The target is a thioredoxin from an unclassified member of the Armatimonadota. Thioredoxins are small proteins that help reduce disulfide bonds in other proteins. The site addressed here spans a helical surface, the neighboring strands and nearby loops, and it mixes hydrophobic side chains with polar groups and exposed backbone.

The target sequence is: MSNPIIQLTTANFKSEVLDNETPILIDFWAPWCGPCRAMKPILAEVAETVAGKARIAQLNVDDEPEIASIFGISSIPTCYLMKGNRALTSFTGVLPPGEVASRILAKVDTV

The binder is an antibody Fv, and its starting sequences are: VH: QVQLQQPGAEVVKPGASVRLSCKASGYNFLYSLMNWVKQRPGQGLEWIGNIAPAINMINHNEKFKSKATLTADTSSSTAYMQLSSLTSDDSAVYYCARRGRGGRAFLYWGQGTTLTVSS VL: DVQMTQSPASLSVSVGETVTITCRASENINNELAWYQQKQGKSPQLLVYAASNLAAGVPSRFSGSGSGTQYSLKINSLQSEDFGSYYCQHYNGATVTFGSGTKLEIK

Predicted complex (target, then binder):
Amino acid sequence: MSNPIIQLTTANFKSEVLDNETPILIDFWAPWCGPCRAMKPILAEVAETVAGKARIAQLNVDDEPEIASIFGISSIPTCYLMKGNRALTSFTGVLPPGEVASRILAKVDTV
Amino acid sequence: QVQLQQPGAEVVKPGASVRLSCKASGYNFLYSLMNWVKQRPGQGLEWIGNIAPAINMINHNEKFKSKATLTADTSSSTAYMQLSSLTSDDSAVYYCARRGRGGRAFLYWGQGTTLTVSS
Amino acid sequence: DVQMTQSPASLSVSVGETVTITCRASENINNELAWYQQKQGKSPQLLVYAASNLAAGVPSRFSGSGSGTQYSLKINSLQSEDFGSYYCQHYNGATVTFGSGTKLEIK
Repeated sequence: MSNPIIQLTTANFKSEVLDNETPILIDFWAPWCGPCRAMKPILAEVAETVAGKARIAQLNVDDEPEIASIFGISSIPTCYLMKGNRALTSFTGVLPPGEVASRILAKVDTV
Repeated sequence: QVQLQQPGAEVVKPGASVRLSCKASGYNFLYSLMNWVKQRPGQGLEWIGNIAPAINMINHNEKFKSKATLTADTSSSTAYMQLSSLTSDDSAVYYCARRGRGGRAFLYWGQGTTLTVSS
Repeated sequence: DVQMTQSPASLSVSVGETVTITCRASENINNELAWYQQKQGKSPQLLVYAASNLAAGVPSRFSGSGSGTQYSLKINSLQSEDFGSYYCQHYNGATVTFGSGTKLEIK
């Protein structure tokens, strides 16, 4: 896989997201969240589909409560598509891999 | 005691720019979204956009993307909105607002700044 | 993007009457809807969040209900201080959308 899923923390958030011009989809999740666990295989498939155009990441809201607070995360899973310091779109809940990929490509292809 | 302080009024000429301010206190300014809302006289509420100060993340209503520039000064806990190329359509009350604990609803609102664009 | 259709645009009613204001979303918004009251010359005030939860200090004569795409604010036994404008609001994760508003006037 040429587009590995990035594990985001407070320590690497700036370098991986804010200082990087390549779009990144961030999955906000927690281990106790059943639907969140269904997202991991979906994101692996999406990462293959969007390779070269977008990166895929996850952020554990229990480990990184400050970042989750900044994004106003009140339900999980929630995904944000970021480019640098700008949010391009977001959605809540589990979606099929084709739908997730389509939402990413719709935003990154309109640059 | 969350407080959002805005100047009461601004009067500007058409074609100019103005920078509106919203000074926050009583919460951690860095770790919260600050929202901006427009209301023309006798009309409804329109969301302009928001900013997350700690990471300078900015979201806009598409209608206002070229009109409004959102910034923040974390050292003074102040959010700013610059409005450019002012016309009479920009005459309105502008509010800053933030969410309450545990939700996305705007619990805290500034008193609003009345902007008058007058020739 | 989610579109919010609020109705009616205005109502003329008397103190003591019961009022219902509705908001329809263009898609399922999973109860992520708030209601605000705005009195003339004042900032909006939160009444209801998450479709049905009253904000602190809001009188029990106010109630929110609905699910999916259809939501309502009900005001039982109107008081003189309840006249003003009312707005619904949805937050979709990237943008915020307000309804067009309902002006509640004394008959």

Residues are numbered sequentially along each chain, not by an antibody numbering scheme. Every structure and binding effect described here comes from computation, not experiment.

In the starting model, heavy-chain Tyr31 lies against target Glu66 and Ile70 and hydrogen bonds to Ser69 through the backbone. In CDR-H2, heavy-chain Ile55 and Met57 cover the target's Leu18, Ile70, Phe71 and Met82 between them, while heavy-chain Asn56 and Ile58 make backbone hydrogen bonds with target Asn85. Light-chain Gly93 and Ala94 meet target Ser90 and Thr89, respectively. Each variant is compared with the parent, meaning the best design up to that point.

Light-chain Asn30His, in CDR-L1, leaves predicted binding essentially unchanged. Neither the asparagine nor the histidine keeps a steady contact with the target, so exchanging one polar side chain for another appears to matter little here. The starting design remains the parent.

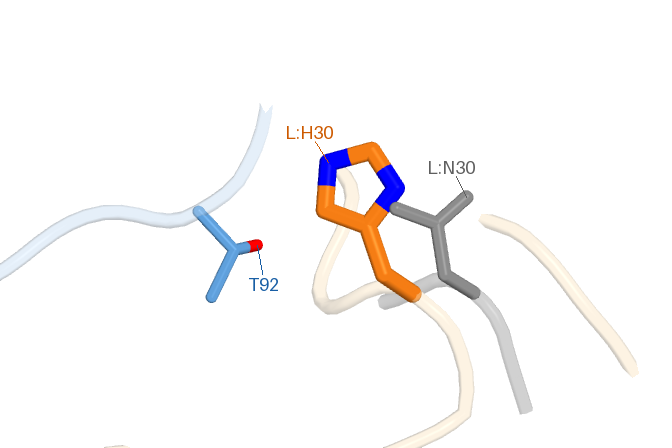
Light-chain Asn30His is shown near target Thr92, with the old side chain in gray, the new one in orange and the target in blue, as in all the close-ups. The close-ups each come from a single predicted structure, whose polar contacts are dashed; only those that persist from model to model count as bonds in the text.

Heavy-chain Ile55Arg and Ile58Val, together with light-chain Glu32Gly, greatly reduce predicted binding. The variant has no reliable docked position. In the parent, Ile55 rests on target Leu18, Ile70 and Phe71, a greasy surface that seems a poor home for a charged arginine. Ile58 bonds through its backbone, as valine could too, and Glu32 has no stable contact. Arginine is therefore the natural suspect, though this variant cannot separate the three substitutions.

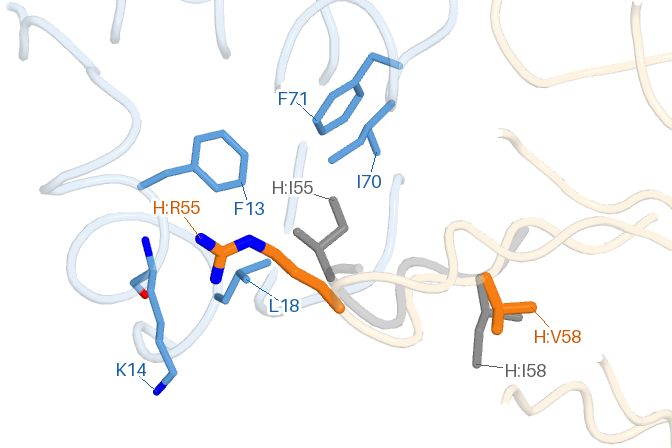
Heavy-chain Ile55Arg and Ile58Val are laid onto the parent's pose, beside target Phe13, Lys14, Leu18, Ile70 and Phe71.

With light-chain Ala94Tyr, in CDR-L3, the design ranks worse than the parent. The alanine's methyl group sits against target Thr89, while the tyrosine variant cannot be placed with confidence. A plausible reading is that a large, rigid ring needs more room than this strand surface offers.

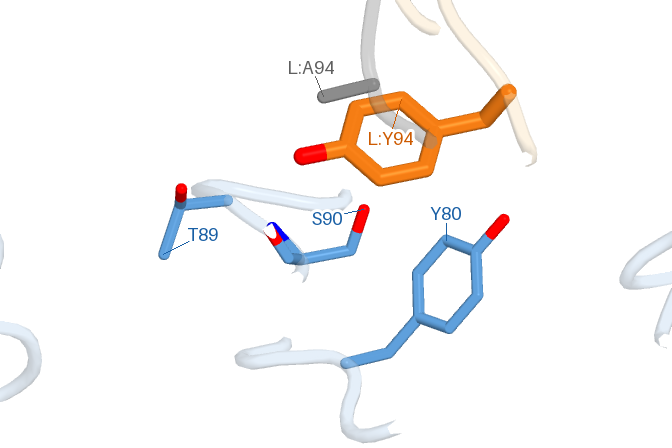
Light-chain Ala94Tyr is laid onto the parent's pose, next to target Tyr80, Thr89 and Ser90.

Heavy-chain Asn56Leu, in CDR-H2, ranks about level with the parent. The backbone hydrogen bond to target Asn85 gives way to a glancing contact, while neighboring heavy-chain Ile55 picks up packing against target Phe13. The loss and the gain may offset each other, and the substitution is not kept.

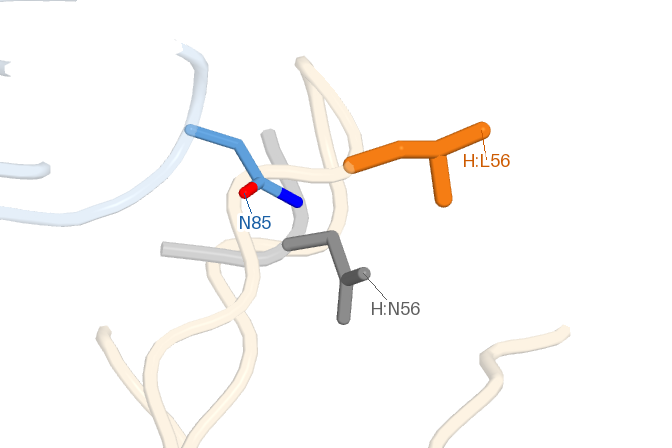
Heavy-chain Asn56Leu is shown beside target Asn85.

Two residues along, heavy-chain Ile58Pro reduces predicted binding. Isoleucine makes a backbone-to-backbone hydrogen bond with target Asn85, whereas the proline variant yields no dependable pose. Proline lacks an amide hydrogen and restricts the backbone's angles, so it may disturb both that pairing and the shape of the adjoining CDR-H2 loop.

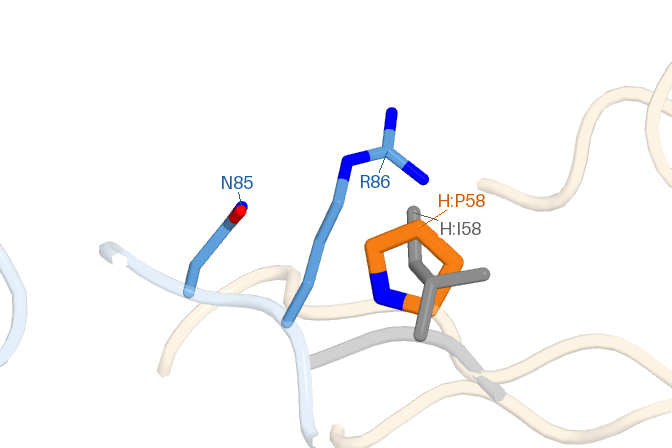
Heavy-chain Ile58Pro is laid onto the parent's pose, near target Asn85 and Arg86.

Light-chain Asn92Leu, in CDR-L3, improves predicted binding. The asparagine only grazes target Ser90, and the leucine just brushes Ser74 and Ser75 in a target loop. Such faint contacts do not explain the gain, although leucine may help the binder's loop settle differently. This variant becomes the parent.

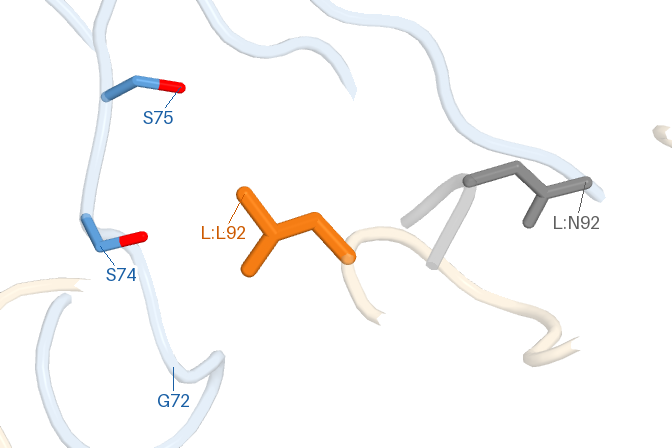
Light-chain Asn92Leu is shown with the old binder laid onto the new pose, near target Gly72, Ser74 and Ser75.

Heavy-chain Ile55Val scores far below the new parent. Isoleucine's packing against target Leu18, Ile70 and Phe71 is replaced by a complex too uncertain to interpret. Valine is also hydrophobic and branched, and only one carbon smaller. That suggests this patch needs a side chain with enough reach to fill it, and that greasiness alone is insufficient.

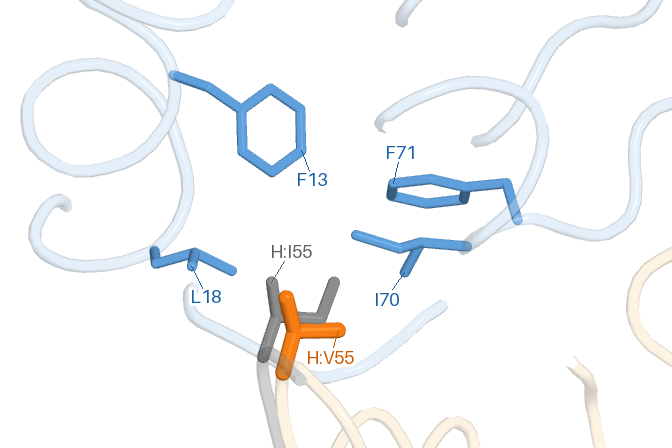
Heavy-chain Ile55Val is shown among target Phe13, Leu18, Ile70 and Phe71.

A variant combining heavy-chain Leu33Lys, heavy-chain Arg104Tyr and light-chain Asn30His ranks better than the parent. In CDR-H1, Leu33 only skims target Ile70 and Phe71, but Lys33 lies against Phe71 and hydrogen bonds to its backbone and to Tyr80. Lysine suits such a spot because its hydrocarbon stem can rest on a ring while its amino tip reaches oxygen atoms.

Light-chain His30 now packs against target Thr92 and bonds to its backbone, where the parent's asparagine makes only fleeting contact. The same substitution was neutral in the starting design, so any benefit may depend on its surroundings. Light-chain Leu92 also settles against target Ser74, while heavy-chain position 104, in CDR-H3, has no steady contact before or after. This comparison cannot divide the credit, and all three substitutions are carried forward.

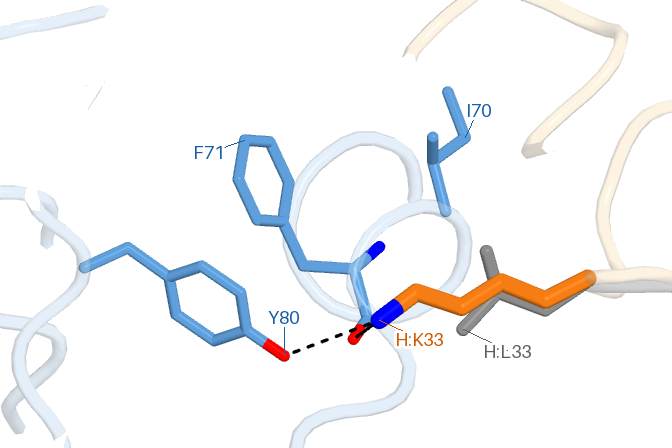
Heavy-chain Leu33Lys is shown with target Ile70, Phe71 and Tyr80.

Predicted binding drops sharply with heavy-chain Gly103Leu, in CDR-H3. Glycine lightly touches target Ser74, and leucine finds no lasting contact. Heavy-chain Tyr104 gains packing on Ser74 and heavy-chain Ile58 gains a backbone bond with target Ala87, but light-chain His30 and Glu32 both lose their hold on target Thr92. Glycine's small size or flexibility may let CDR-H3 sit in a way that keeps the light chain engaged.

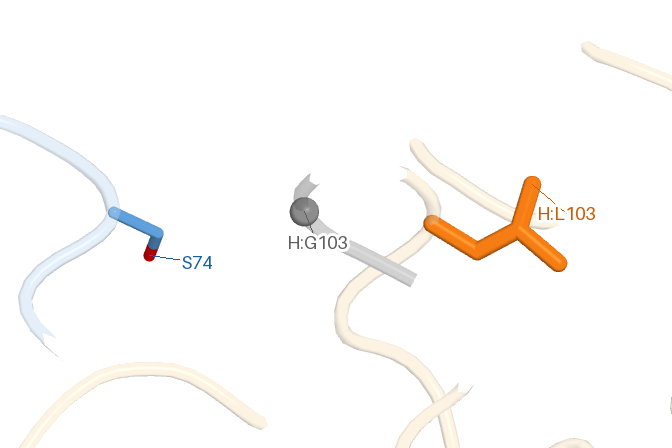
Heavy-chain Gly103Leu is shown near target Ser74.

Heavy-chain Lys33Glu and Ile58Gln, combined with light-chain Gly93Trp, rank far worse than the parent. The antibody adopts a different pose. Glu33 hardly reaches target Ile70 and lacks lysine's bonds to Phe71 and Tyr80, while Gln58 still has a backbone hydrogen bond to Asn85. Where Gly93 only grazed target Tyr80 and Ser90, Trp93 spreads over Ile70, Phe71, Tyr80 and Met82 and bonds to the backbone of Asn85. It thus takes over surface that the heavy chain used to cover. No single substitution can be blamed, but extensive contacts at one residue evidently need not make a better design.

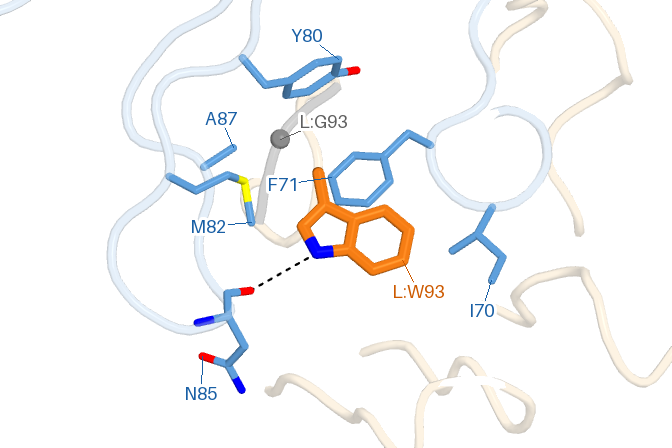
Light-chain Gly93Trp is shown with the old binder laid onto the new pose, among target Ile70, Phe71, Tyr80, Met82, Asn85 and Ala87.

Light-chain Ala94Phe strongly reduces predicted binding. In this parent, alanine touches target Thr89 and makes a backbone hydrogen bond to Ser90. Phenylalanine covers Tyr80, Ala87, Leu88 and Thr89, but the Ser90 bond is gone. So are the bonds from heavy-chain Lys33 to the Phe71 backbone and from light-chain His30 to the Thr92 backbone, along with a salt bridge between light-chain Glu27 and target Arg103. As with tyrosine, the ring is probably too bulky, making room for itself at the expense of contacts on both chains.

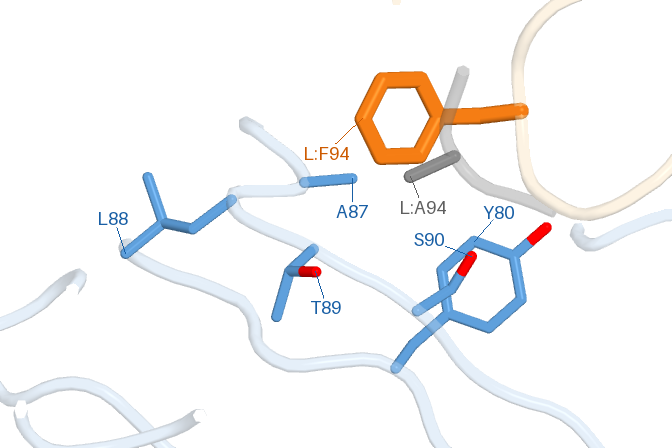
Light-chain Ala94Phe is shown against target Tyr80, Ala87, Leu88, Thr89 and Ser90.

Next door, light-chain Gly93Tyr scores well below the parent, a large drop. Glycine sits in slight contact with target Tyr80 and Ser90, and with tyrosine no convincing pose emerges. Together with the tryptophan-containing variant, this suggests that the position has little room for an aromatic ring, or that CDR-L3 relies on glycine's backbone freedom.

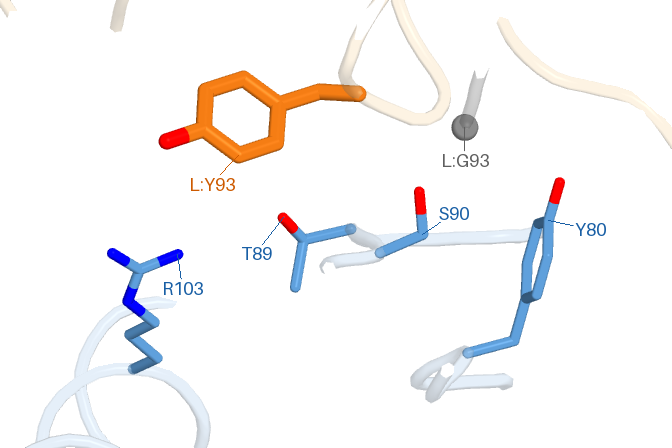
Light-chain Gly93Tyr is shown with target Tyr80, Thr89, Ser90 and Arg103.

Light-chain Ala94Val scores above the parent. Valine keeps alanine's contact with target Thr89 and its backbone hydrogen bond to Ser90, and extends the packing to Tyr80, Ala87 and Ser90. Heavy-chain Tyr31 also regains its backbone bond to target Ser69. There are costs: heavy-chain Ile58 loses its backbone pairing with Asn85, light-chain Glu27 its salt bridge, and light-chain Leu92 its packing on Ser74. Even so, a compact branched side chain seems to fill space that alanine leaves empty without the crowding of a ring. This variant is the new parent.

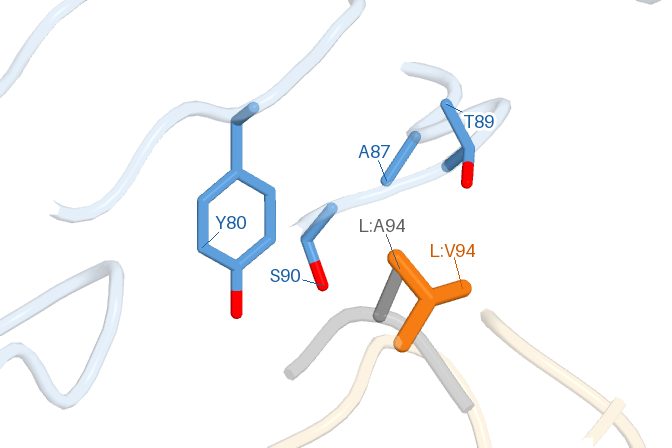
Light-chain Ala94Val is shown against target Tyr80, Ala87, Thr89 and Ser90.

Heavy-chain Lys33Thr brings a large reduction in predicted binding. Threonine makes only marginal contact with target Ile70, giving up lysine's packing on Phe71 and its hydrogen bonds to Phe71 and Tyr80. Heavy-chain Arg99 also loses its bond to target Ser74, and light-chain Val94 its packing on Tyr80 and Ser90. Threonine can donate a hydrogen bond, but it is probably too short to deliver one here.

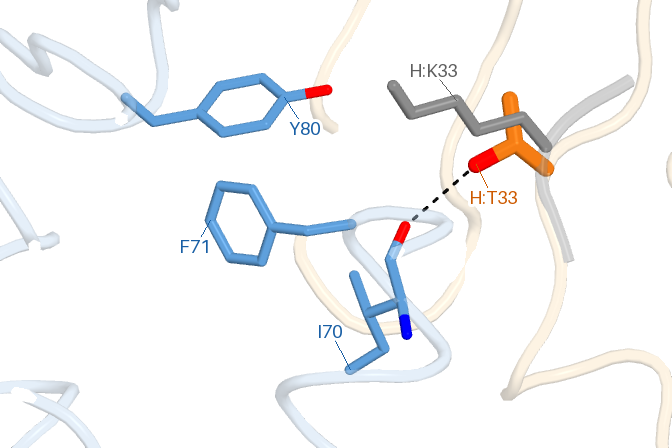
Heavy-chain Lys33Thr is shown with target Ile70, Phe71 and Tyr80.

Heavy-chain Lys33Leu, which restores the starting residue, ranks far worse than the parent. Leucine packs against target Ile70 but cannot replace lysine's hydrogen bonds to Phe71 and Tyr80, and the pose shifts. Because only this position changes, the comparison shows that lysine itself matters in the current design, and suggests it contributed to the earlier three-substitution gain.

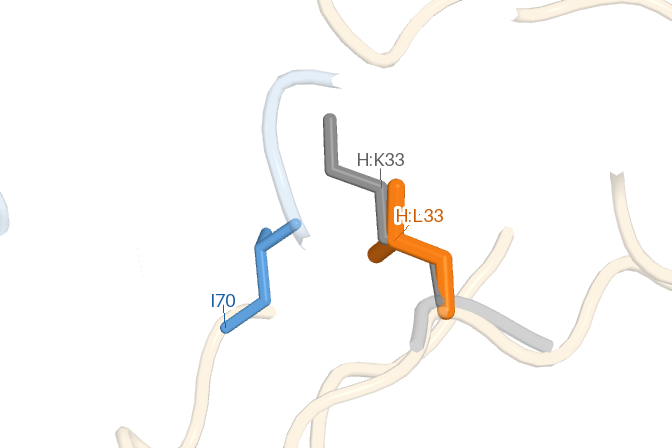
Heavy-chain Lys33Leu is shown with the old binder laid onto the new pose, beside target Ile70.

Predicted binding is about the same with heavy-chain Asn28Asp, in CDR-H1. Neither residue holds a contact with the target, so the added negative charge presumably has little to attract or repel. The parent is retained.

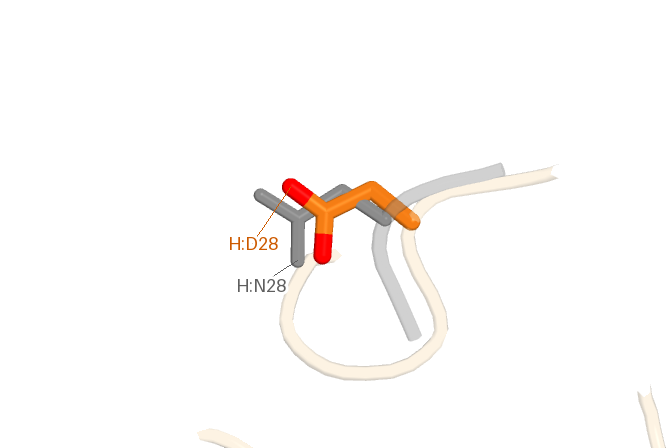
Heavy-chain Asn28Asp is shown with no target residue close enough to be drawn.

Heavy-chain Ile55Asn falls far below the parent in predicted binding. Isoleucine here packs against target Leu18, Ile70 and Phe71 and makes a backbone hydrogen bond to Asn85, while the asparagine variant has no trustworthy pose. A polar amide is likely a poor cover for this hydrophobic patch, in keeping with the earlier results at this position.

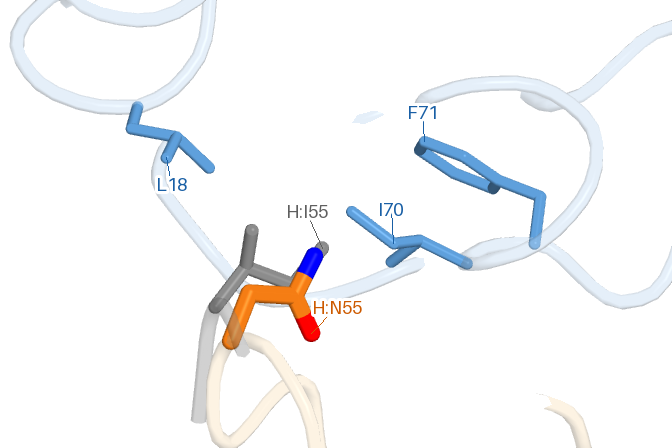
Heavy-chain Ile55Asn is shown with target Leu18, Ile70 and Phe71.

The best design overall is the one that gained light-chain Ala94Val, and it also carries light-chain Asn30His and Asn92Leu and heavy-chain Leu33Lys and Arg104Tyr. It ranks far better than the starting design, and its interface is predicted with confidence.

Its sequences are: VH: QVQLQQPGAEVVKPGASVRLSCKASGYNFLYSKMNWVKQRPGQGLEWIGNIAPAINMINHNEKFKSKATLTADTSSSTAYMQLSSLTSDDSAVYYCARRGRGGYAFLYWGQGTTLTVSS VL: DVQMTQSPASLSVSVGETVTITCRASENIHNELAWYQQKQGKSPQLLVYAASNLAAGVPSRFSGSGSGTQYSLKINSLQSEDFGSYYCQHYLGVTVTFGSGTKLEIK

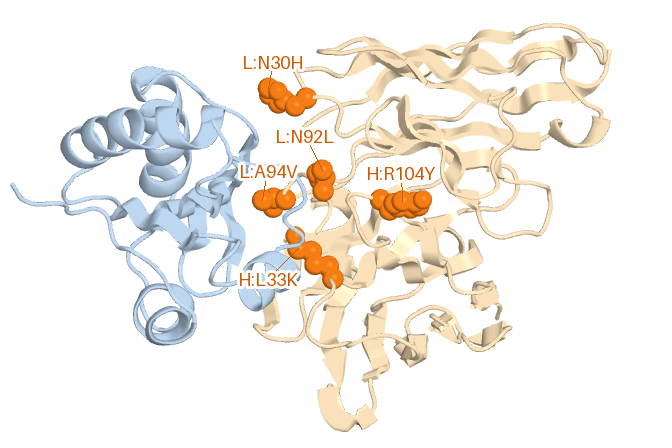
The whole final complex is shown with the target in pale blue, the binder in pale orange and the side chains that differ from the start as orange spheres.

For this target, the predictions favor a close hydrophobic fit supported by well-placed hydrogen bonds. Heavy-chain position 55 is best served by isoleucine on target Leu18, Ile70 and Phe71, with heavy-chain Tyr31, Ala54 and Met57 covering the surrounding surface. Heavy-chain position 33 favors lysine, long enough to lie along Phe71 and bond to its backbone and to Tyr80. Light-chain position 94 favors a compact hydrophobic residue, valine being the best tried, against Tyr80, Ala87, Thr89 and Ser90. Leucine is preferred to asparagine at light-chain 92, for reasons that remain unclear. Polar contacts complete the modelled interface, from heavy-chain Arg99 to target Gly72 and Ser74, and from light-chain His30 and Glu32 to Thr92.

The predictions argue against smaller or polar residues at heavy-chain 55, shorter ones at heavy-chain 33, proline at heavy-chain 58 and aromatic rings at light-chain 93 or 94. They also favor keeping glycine at heavy-chain 103 and light-chain 93, where contact is slight but the bulky replacements tried appear to upset the wider interface.